# Fitting a helical minibinder to a DUF971 domain

A site built largely from loops poses a mixed chemical problem. Its exposed backbone groups and polar side chains hydrogen-bond with water, while hydrophobic side chains sit close beside them. A binder has to cover the nonpolar surface without stranding the polar groups. The target here, a bacterial DUF971 domain-containing protein, presents such a site to an 81-residue helical minibinder.

Target sequence: MRPVDMQVIGQELALKWPDGVEGFIPLEKLRRACPCASCQGERDVMGRLYKPAPRPLTPASFELQRLNPVGAYGIQPVWGDGHHTGLFSFDYLRALASGEVEPPKEG

Starting binder sequence: SRLHRMLLARYQELMRKFRASEGASVKELKKLLKEHMEFISKIVEIGHIVMNEKEMLNFVMGVLNTLMDAMEEIKQRIRAN

Backbone model:
Amino acid sequence: MRPVDMQVIGQELALKWPDGVEGFIPLEKLRRACPCASCQGERDVMGRLYKPAPRPLTPASFELQRLNPVGAYGIQPVWGDGHHTGLFSFDYLRALASGEVEPPKEG
Amino acid sequence: SRLHRMLLARYQELMRKFRASEGASVKELKKLLKEHMEFISKIVEIGHIVMNEKEMLNFVMGVLNTLMDAMEEIKQRIRAN
Repeated sequence: MRPVDMQVIGQELALKWPDGVEGFIPLEKLRRACPCASCQGERDVMGRLYKPAPRPLTPASFELQRLNPVGAYGIQPVWGDGHHTGLFSFDYLRALASGEVEPPKEG
Repeated sequence: SRLHRMLLARYQELMRKFRASEGASVKELKKLLKEHMEFISKIVEIGHIVMNEKEMLNFVMGVLNTLMDAMEEIKQRIRAN
């Protein structure tokens, strides 16, 4: 379900869906929930997870500079440290906003 | 499904080429980058077919997120030359 509105308000991403649901995702939570292979780990051709070495995050890592659309699927945040490889589906965004899904290691 | 197998096969081919591209020329890297970009564009184009099936959407989002990282690495290797 595609949001009818998305805005950055302070340090949060505010979303509104067509069914009237509204949610807020702290930008820190959004960054830590980045689903790209660098952030979550790579999967080999067998689908097994291989975790890369942790990379340091800086204050710029949490500065949202732009949200790019990804077809009908979701959005691609561009962060102040140049990170941009994470593609968030609208379903994933809704789950993050509701607290149904938390950043990695929460399960 | 047949669509799932076709997408998986192409994804695996691109990732094999990416893993084998260490030491590749700038020309070869630009060709590989173009192949990655073309596949991503195709996946985005078929999004309306994929979005109605949760398991397929999850698969496609995982593929896209992995290919984005691979493309960034290819771009870095091109810049280093």

At the start, binder helix 3 runs across target Pro35 to Ser38 and the loop bearing His84, Thr85 and Leu87. Helix 2 and the beginning of helix 3 surround target Tyr73. All structures and binding outcomes described here are computed, not measured. Each design is compared with the parent, the best design so far, and a change is carried forward only if it improves on that parent.

## 1. Glu72Ser

Glu72Ser is predicted to weaken binding. In the parent, Glu72 on helix 3 hydrogen-bonds to target His84. Serine is much shorter and probably cannot span that distance, although the variant yields no reliable model of the complex in which to check.

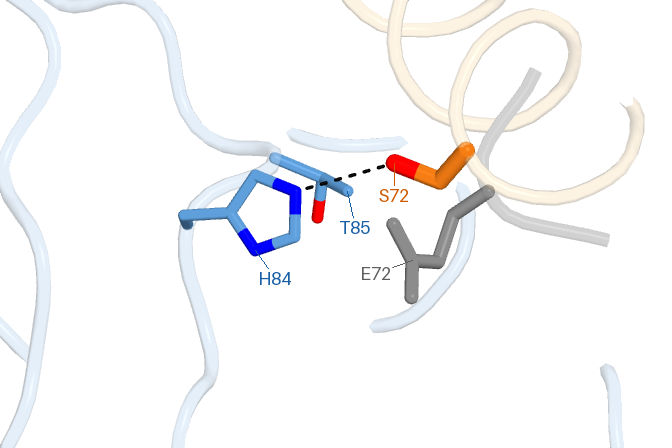
Glu72Ser, with the old side chain in gray, the new one in orange, and target His84 and Thr85 in blue. These views use one predicted model apiece and draw its polar contacts as dashes; some don't hold up in repeat predictions, and the text doesn't count them.

## 2. Asp69Ala

Asp69Ala is predicted to strengthen binding. The aspartate, on helix 3, lies against target Cys36, Ala37, Ser38 and Thr85, hydrogen-bonding to the backbone of Ala37 and Ser38 and the side chains of Ser38 and Thr85. Alanine only touches Ala37. Nearby, binder Asn65 gains a backbone-to-backbone hydrogen bond with target Ala37 and binder Glu72 settles against Thr85, while some contact with target Tyr73 is lost.

Stripping water from a carboxylate is costly, and the aspartate's hydrogen bonds may not repay that cost. Alanine also favors a helix. This design becomes the parent.

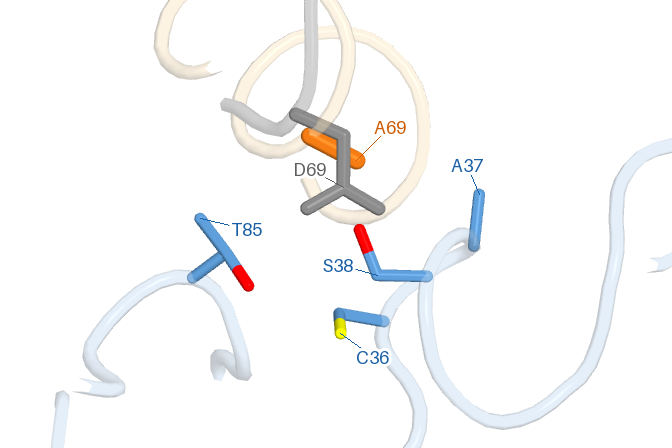
Asp69Ala beside target Cys36, Ala37, Ser38 and Thr85.

## 3. Asn65Met

With Asn65Met, predicted binding is sharply reduced. Asn65, in the middle of helix 3, nestles among target Pro35, Cys36 and Leu87 and hydrogen-bonds to the Leu87 backbone. The variant cannot be placed with confidence, plausibly because methionine is longer and lacks the amide that makes this bond.

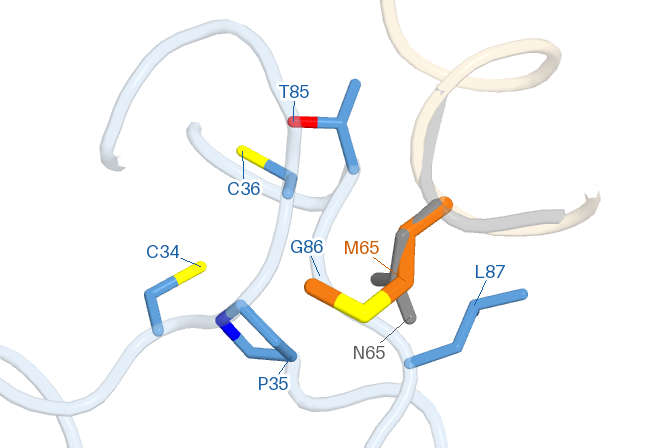
Asn65Met laid onto the parent's pose, near target Pro35, Cys36 and Leu87.

## 4. Ile43Asn

The Ile43Asn design is predicted to bind far worse. Ile43, on helix 2, only grazes target Tyr73, so direct contact hardly explains why no dependable complex emerges. The isoleucine may instead support the binder's own helical packing, a role that suits polar asparagine poorly.

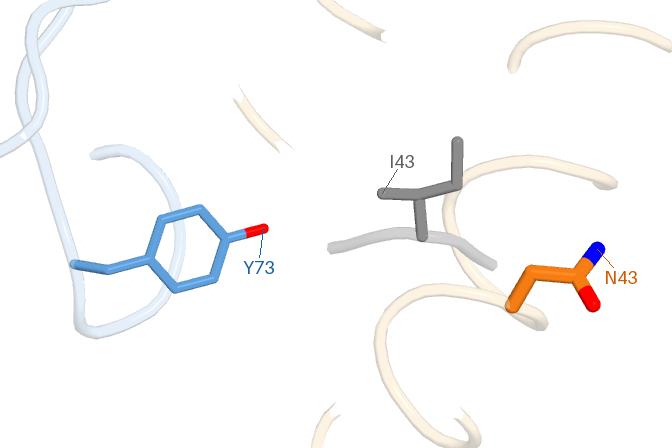
Ile43Asn laid onto the parent's pose, with target Tyr73.

## 5. Leu57His

Leu57His leaves predicted binding essentially unchanged. Either side chain, early in helix 3, rests against target Tyr73, and with histidine binder Ile43 and Val50 also gain contact with that tyrosine. A compact ring seems an adequate substitute for leucine, but it brings no clear advantage, and Leu57 stays.

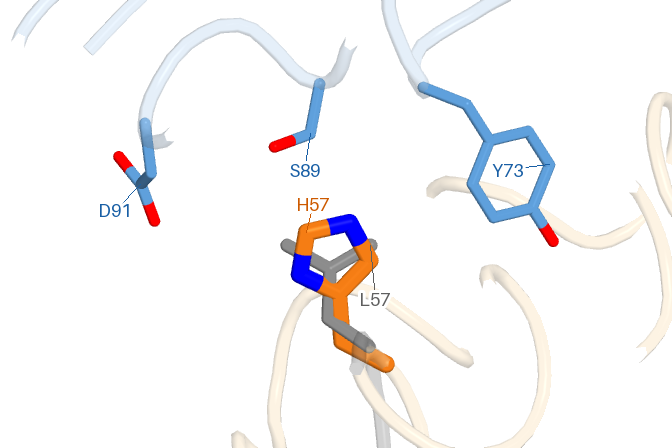
Leu57His near target Tyr73, Ser89 and Asp91.

## 6. Glu72Arg

Glu72Arg is predicted to weaken binding greatly. In this parent the glutamate hydrogen-bonds to target His84 and lies against both His84 and Thr85. Arginine reverses the charge, adds length and replaces a hydrogen-bond acceptor with a donor. Any of these could matter, and the modelled complex is too uncertain to separate them.

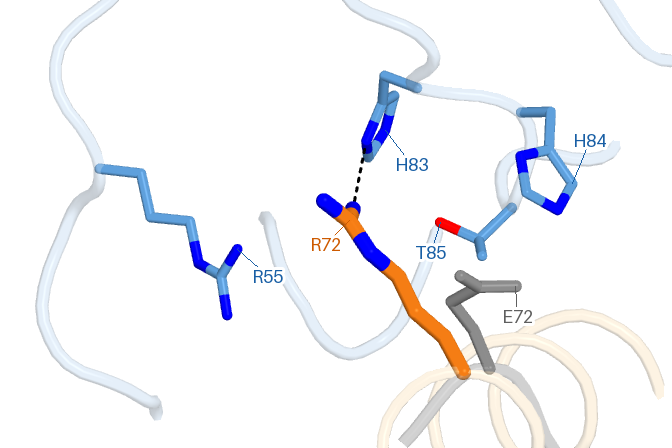
Glu72Arg with target Arg55, His83, His84 and Thr85.

## 7. Asn65Phe

Predicted binding is much reduced by Asn65Phe, and the binder finds no well-defined position. A phenyl ring could in principle suit target Pro35 and Leu87, but it cannot reproduce asparagine's hydrogen bond to the Leu87 backbone. As with methionine, added hydrophobic surface appears to be a poor exchange for a small polar group that fits.

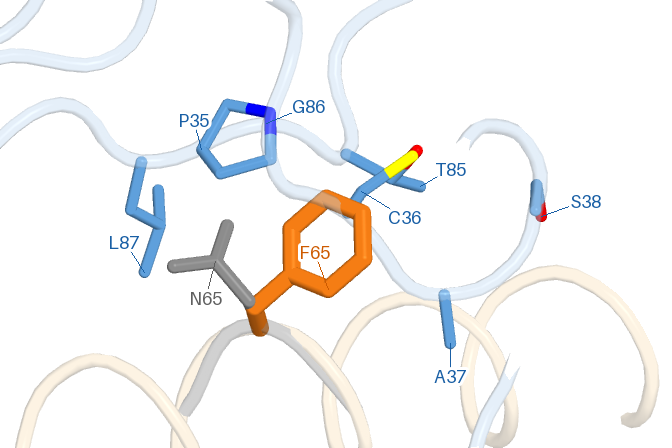
Asn65Phe laid onto the parent's pose, among target Pro35 to Ser38 and Thr85 to Leu87.

## 8. Gly47Met

The Gly47Met design is predicted to bind much worse. Gly47, on helix 2, makes only glancing contact with target Tyr73, and the variant gives no trustworthy arrangement. Having no side chain may be useful here: methionine could occupy space needed by the tyrosine or by the binder's neighboring helix.

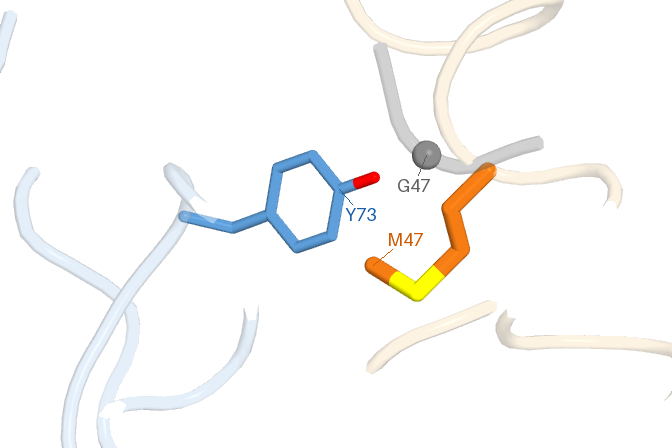
Gly47Met beside target Tyr73.

## 9. Leu64Tyr

Leu64Tyr is predicted to weaken binding. From helix 3, Leu64 makes nonpolar contact with target Tyr73 and Leu87. The variant's placement is uncertain, but a larger, rigid ring tipped with a hydroxyl probably fits this hydrophobic spot less well.

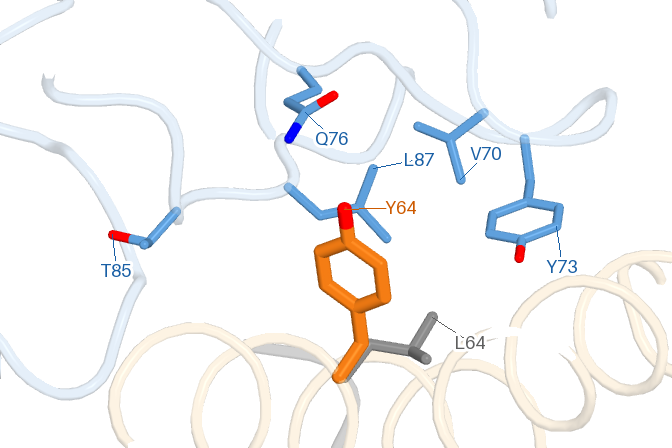
Leu64Tyr with target Val70, Tyr73, Gln76, Thr85 and Leu87.

## 10. Glu72Thr

With Glu72Thr, predicted binding is reduced. Threonine still touches target Thr85 but loses both the hydrogen bond and the packing with His84. Around target Tyr73, binder Ile43, Val50 and Val60 gain contact while Met51 loses it. Taken with serine and arginine, this suggests that position 72 needs both the reach and the acceptor chemistry of glutamate.

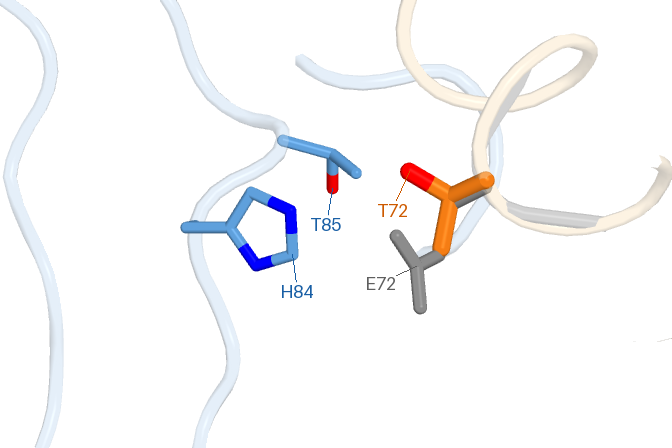
Glu72Thr next to target His84 and Thr85.

## 11. Met71Lys

Met71Lys is predicted to strengthen binding greatly. Met71, on helix 3, has no consistent contact with the target, whereas lysine hydrogen-bonds to target His84, already the partner of binder Glu72. Helix 2 also engages further: the Val44 backbone hydrogen-bonds to target Tyr73, and His48 meets target Ala72 and bonds to its backbone.

Lysine's long, flexible chain appears to bring a donor within reach of the histidine, and the gain may reflect both this bond and the better seating of helix 2. The change is carried forward alongside Ala69.

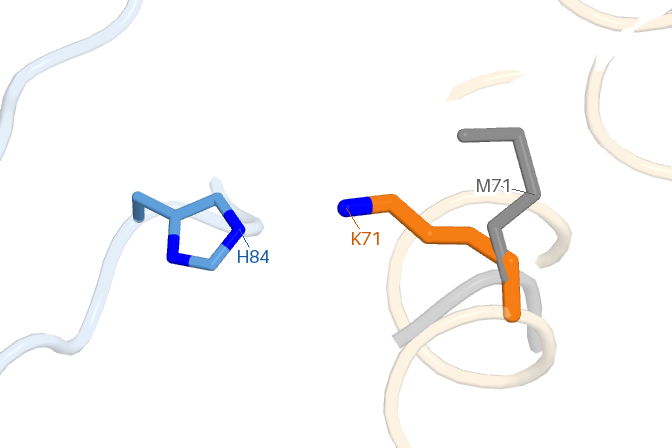
Met71Lys beside target His84.

## 12. His48Asp

Predicted binding is improved by His48Asp. On helix 2, histidine touches target Gly71, Ala72 and Tyr73. Aspartate gives up packing against Ala72 but keeps the other contacts and the hydrogen bond to the Ala72 backbone, while binder Met61 gains contact with target Phe88. A short carboxylate is a good acceptor for a backbone NH, which may explain the preference. This design is the new parent.

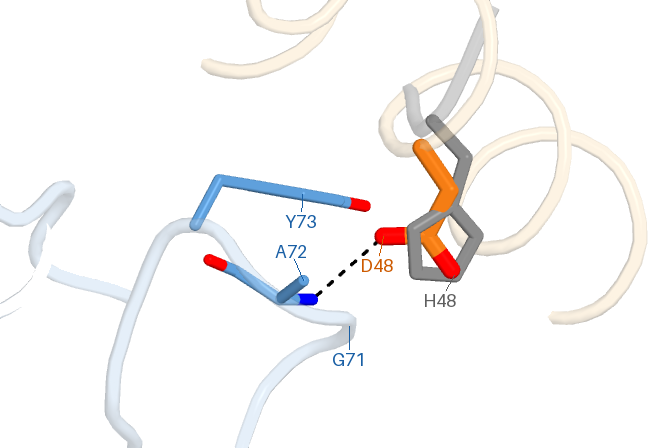
His48Asp with target Gly71, Ala72 and Tyr73.

## 13. Arg19Met

The Arg19Met design is predicted to bind far worse. In the parent, Arg19 reaches from helix 1 to form a salt bridge with target Glu42 and lie against Tyr50. Methionine keeps the Tyr50 contact and adds target Pro52, but loses the salt bridge. Its slender nonpolar chain apparently cannot replace what the flat, polar guanidinium group provides.

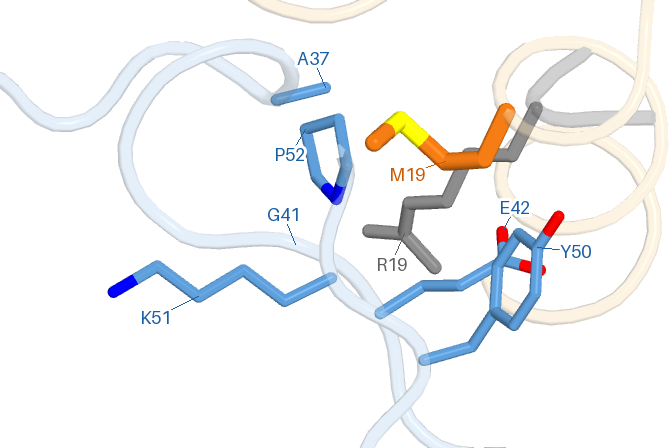
Arg19Met, with the parent laid onto the new pose, near target Glu42, Tyr50 and Pro52.

## 14. Leu64Ala

Leu64Ala is predicted to weaken binding severely, leaving no convincing complex. In this parent Leu64 leans on target Leu87, and trimming it to a methyl group probably opens a gap. Since tyrosine also fares worse, the position seems to favor a medium-sized aliphatic side chain.

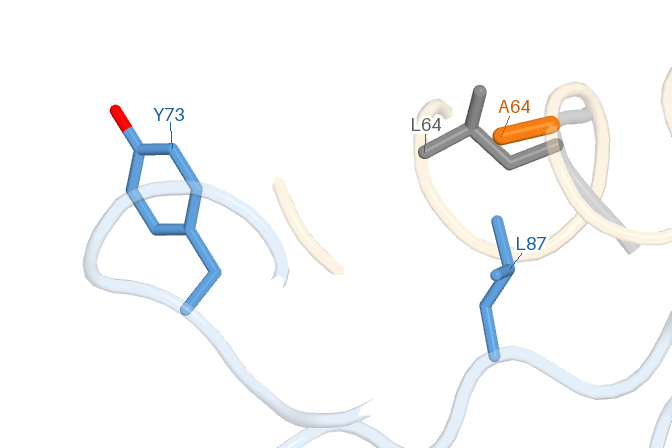
Leu64Ala near target Tyr73 and Leu87.

## 15. Met68Glu

With Met68Glu, predicted binding is greatly reduced. Met68, on helix 3, covers target Thr85 and Leu87. The variant has no reliable bound structure, but the likely difficulty is that glutamate removes nonpolar packing and puts a charge against a leucine, which cannot compensate for the water displaced.

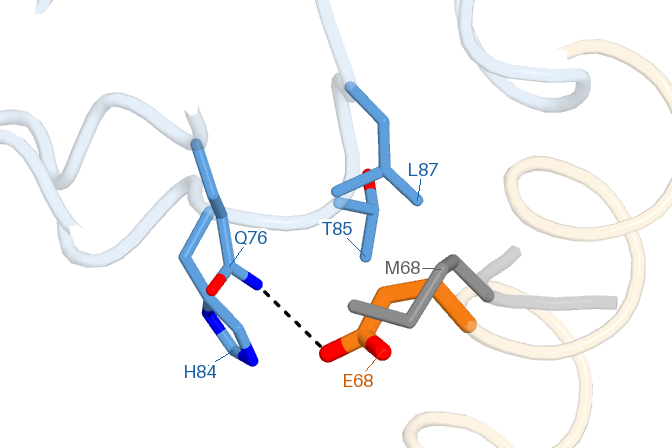
Met68Glu with target Gln76, His84, Thr85 and Leu87.

## 16. Leu57Tyr

The Leu57Tyr design is predicted to bind much worse. Tyrosine retains leucine's contact with target Tyr73, adds a hydrogen bond to its backbone and touches target Ser89. Along helix 2, Ile43 and Val50 gain contact with Tyr73, but Val44 loses its hydrogen bond to it, and Asp48 loses its hold on target Gly71 and the Ala72 backbone.

The large ring may push helix 2 out of place, at a cost exceeding the local gains. The smaller histidine is tolerated, though in an earlier parent.

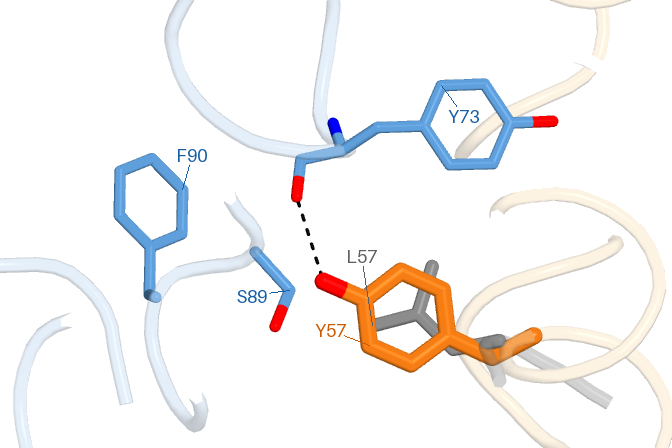
Leu57Tyr beside target Tyr73, Ser89 and Phe90.

## 17. Asn65Tyr

Asn65Tyr is predicted to weaken binding drastically, and no clear binding mode remains. Unlike phenylalanine, tyrosine has a hydroxyl, but it lies much farther from the helix than the amide that bonds to the backbone of target Leu87. All three replacements are consistent with a tight space that calls for a short polar side chain.

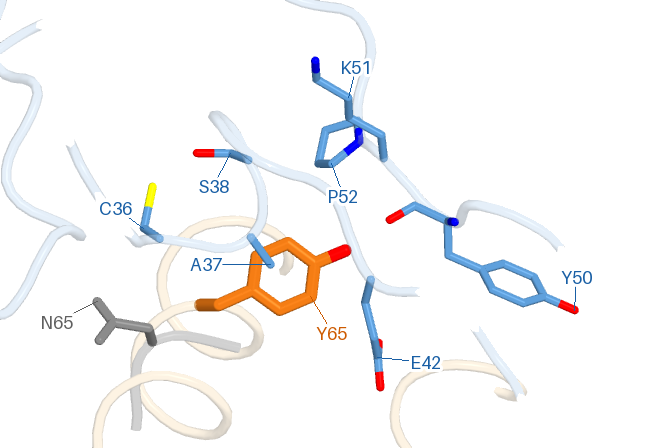
Asn65Tyr laid onto the parent's pose, with target Cys36, Ala37, Ser38, Glu42 and Tyr50.

## 18. Asp48Phe

Predicted binding is strongly reduced by Asp48Phe. The ring touches target Gly71, Ala72 and Tyr73, much as histidine does, but makes no hydrogen bond to the Ala72 backbone. Binder Met61 also loses contact with target Phe88. Because aspartate and histidine both make that bond, it appears to matter more than the amount of surface covered.

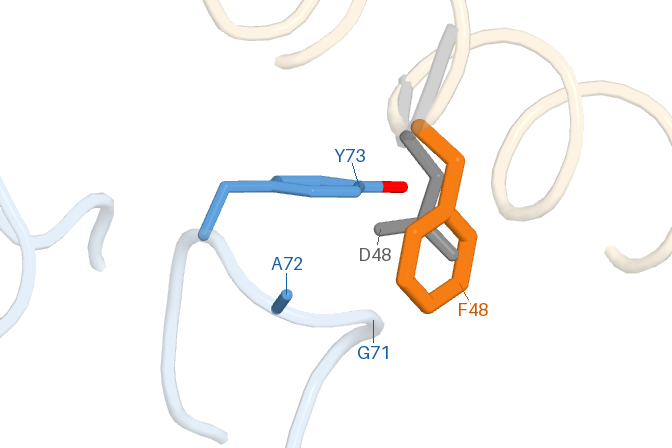
Asp48Phe against target Gly71, Ala72 and Tyr73.

## 19. Arg19Tyr

With Arg19Tyr, predicted binding is about the same. Tyrosine lies against target Arg48 and Tyr50, while the salt bridge to target Glu42 disappears, as does binder Thr66's contact with that glutamate. The salt bridge therefore seems replaceable, and its loss alone cannot explain the methionine result. A flat group beside Tyr50 may be what arginine and tyrosine have in common. The parent keeps Arg19.

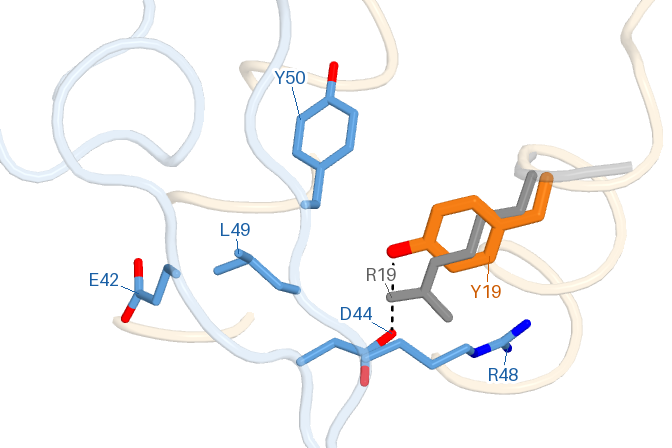
Arg19Tyr near target Glu42, Arg48 and Tyr50.

## What this target wants from a binder

The best design of the series is His48Asp/Asp69Ala/Met71Lys, which has a confidently modelled interface and is predicted to bind far better than the start.

Final binder sequence: SRLHRMLLARYQELMRKFRASEGASVKELKKLLKEHMEFISKIVEIGDIVMNEKEMLNFVMGVLNTLMAAKEEIKQRIRAN

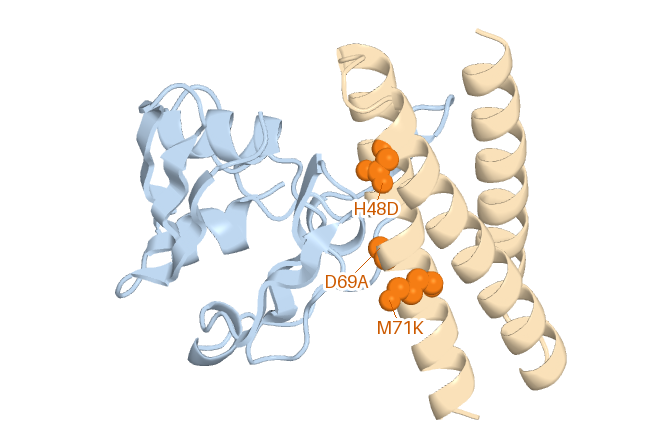
The whole final complex, with the target in pale blue, the binder in pale orange and the side chains of His48Asp/Asp69Ala/Met71Lys as orange spheres.

The predictions favor an interface carried mainly by helix 3. Binder Met61, Leu64 and Met68 form a nonpolar patch over target Leu87, and Asn65 supplies a short amide to that residue's backbone. Against target Ala37 and Ser38, a small neutral alanine at position 69 is preferred to aspartate, despite the latter's hydrogen bonds. Target His84 is best met by the long polar side chains of binder Lys71 and Glu72.

Around target Tyr73, the predictions favor keeping binder Ile43 and Gly47, with a side chain of moderate size at 57 and a hydrogen-bonding one at 48, preferably aspartate, for the backbone of target Ala72. On helix 1, either arginine or tyrosine at 19 serves beside target Tyr50.

The predictions disfavor bulk at binder positions 47 and 65, tyrosine at 57, and a much larger or smaller residue at 64. They also count against asparagine at 43, glutamate at 68, methionine at 19, phenylalanine at 48, and a shortened or positive side chain at 72. Overall, they favor matching each side chain's size and polarity to its surroundings over simply adding contacts.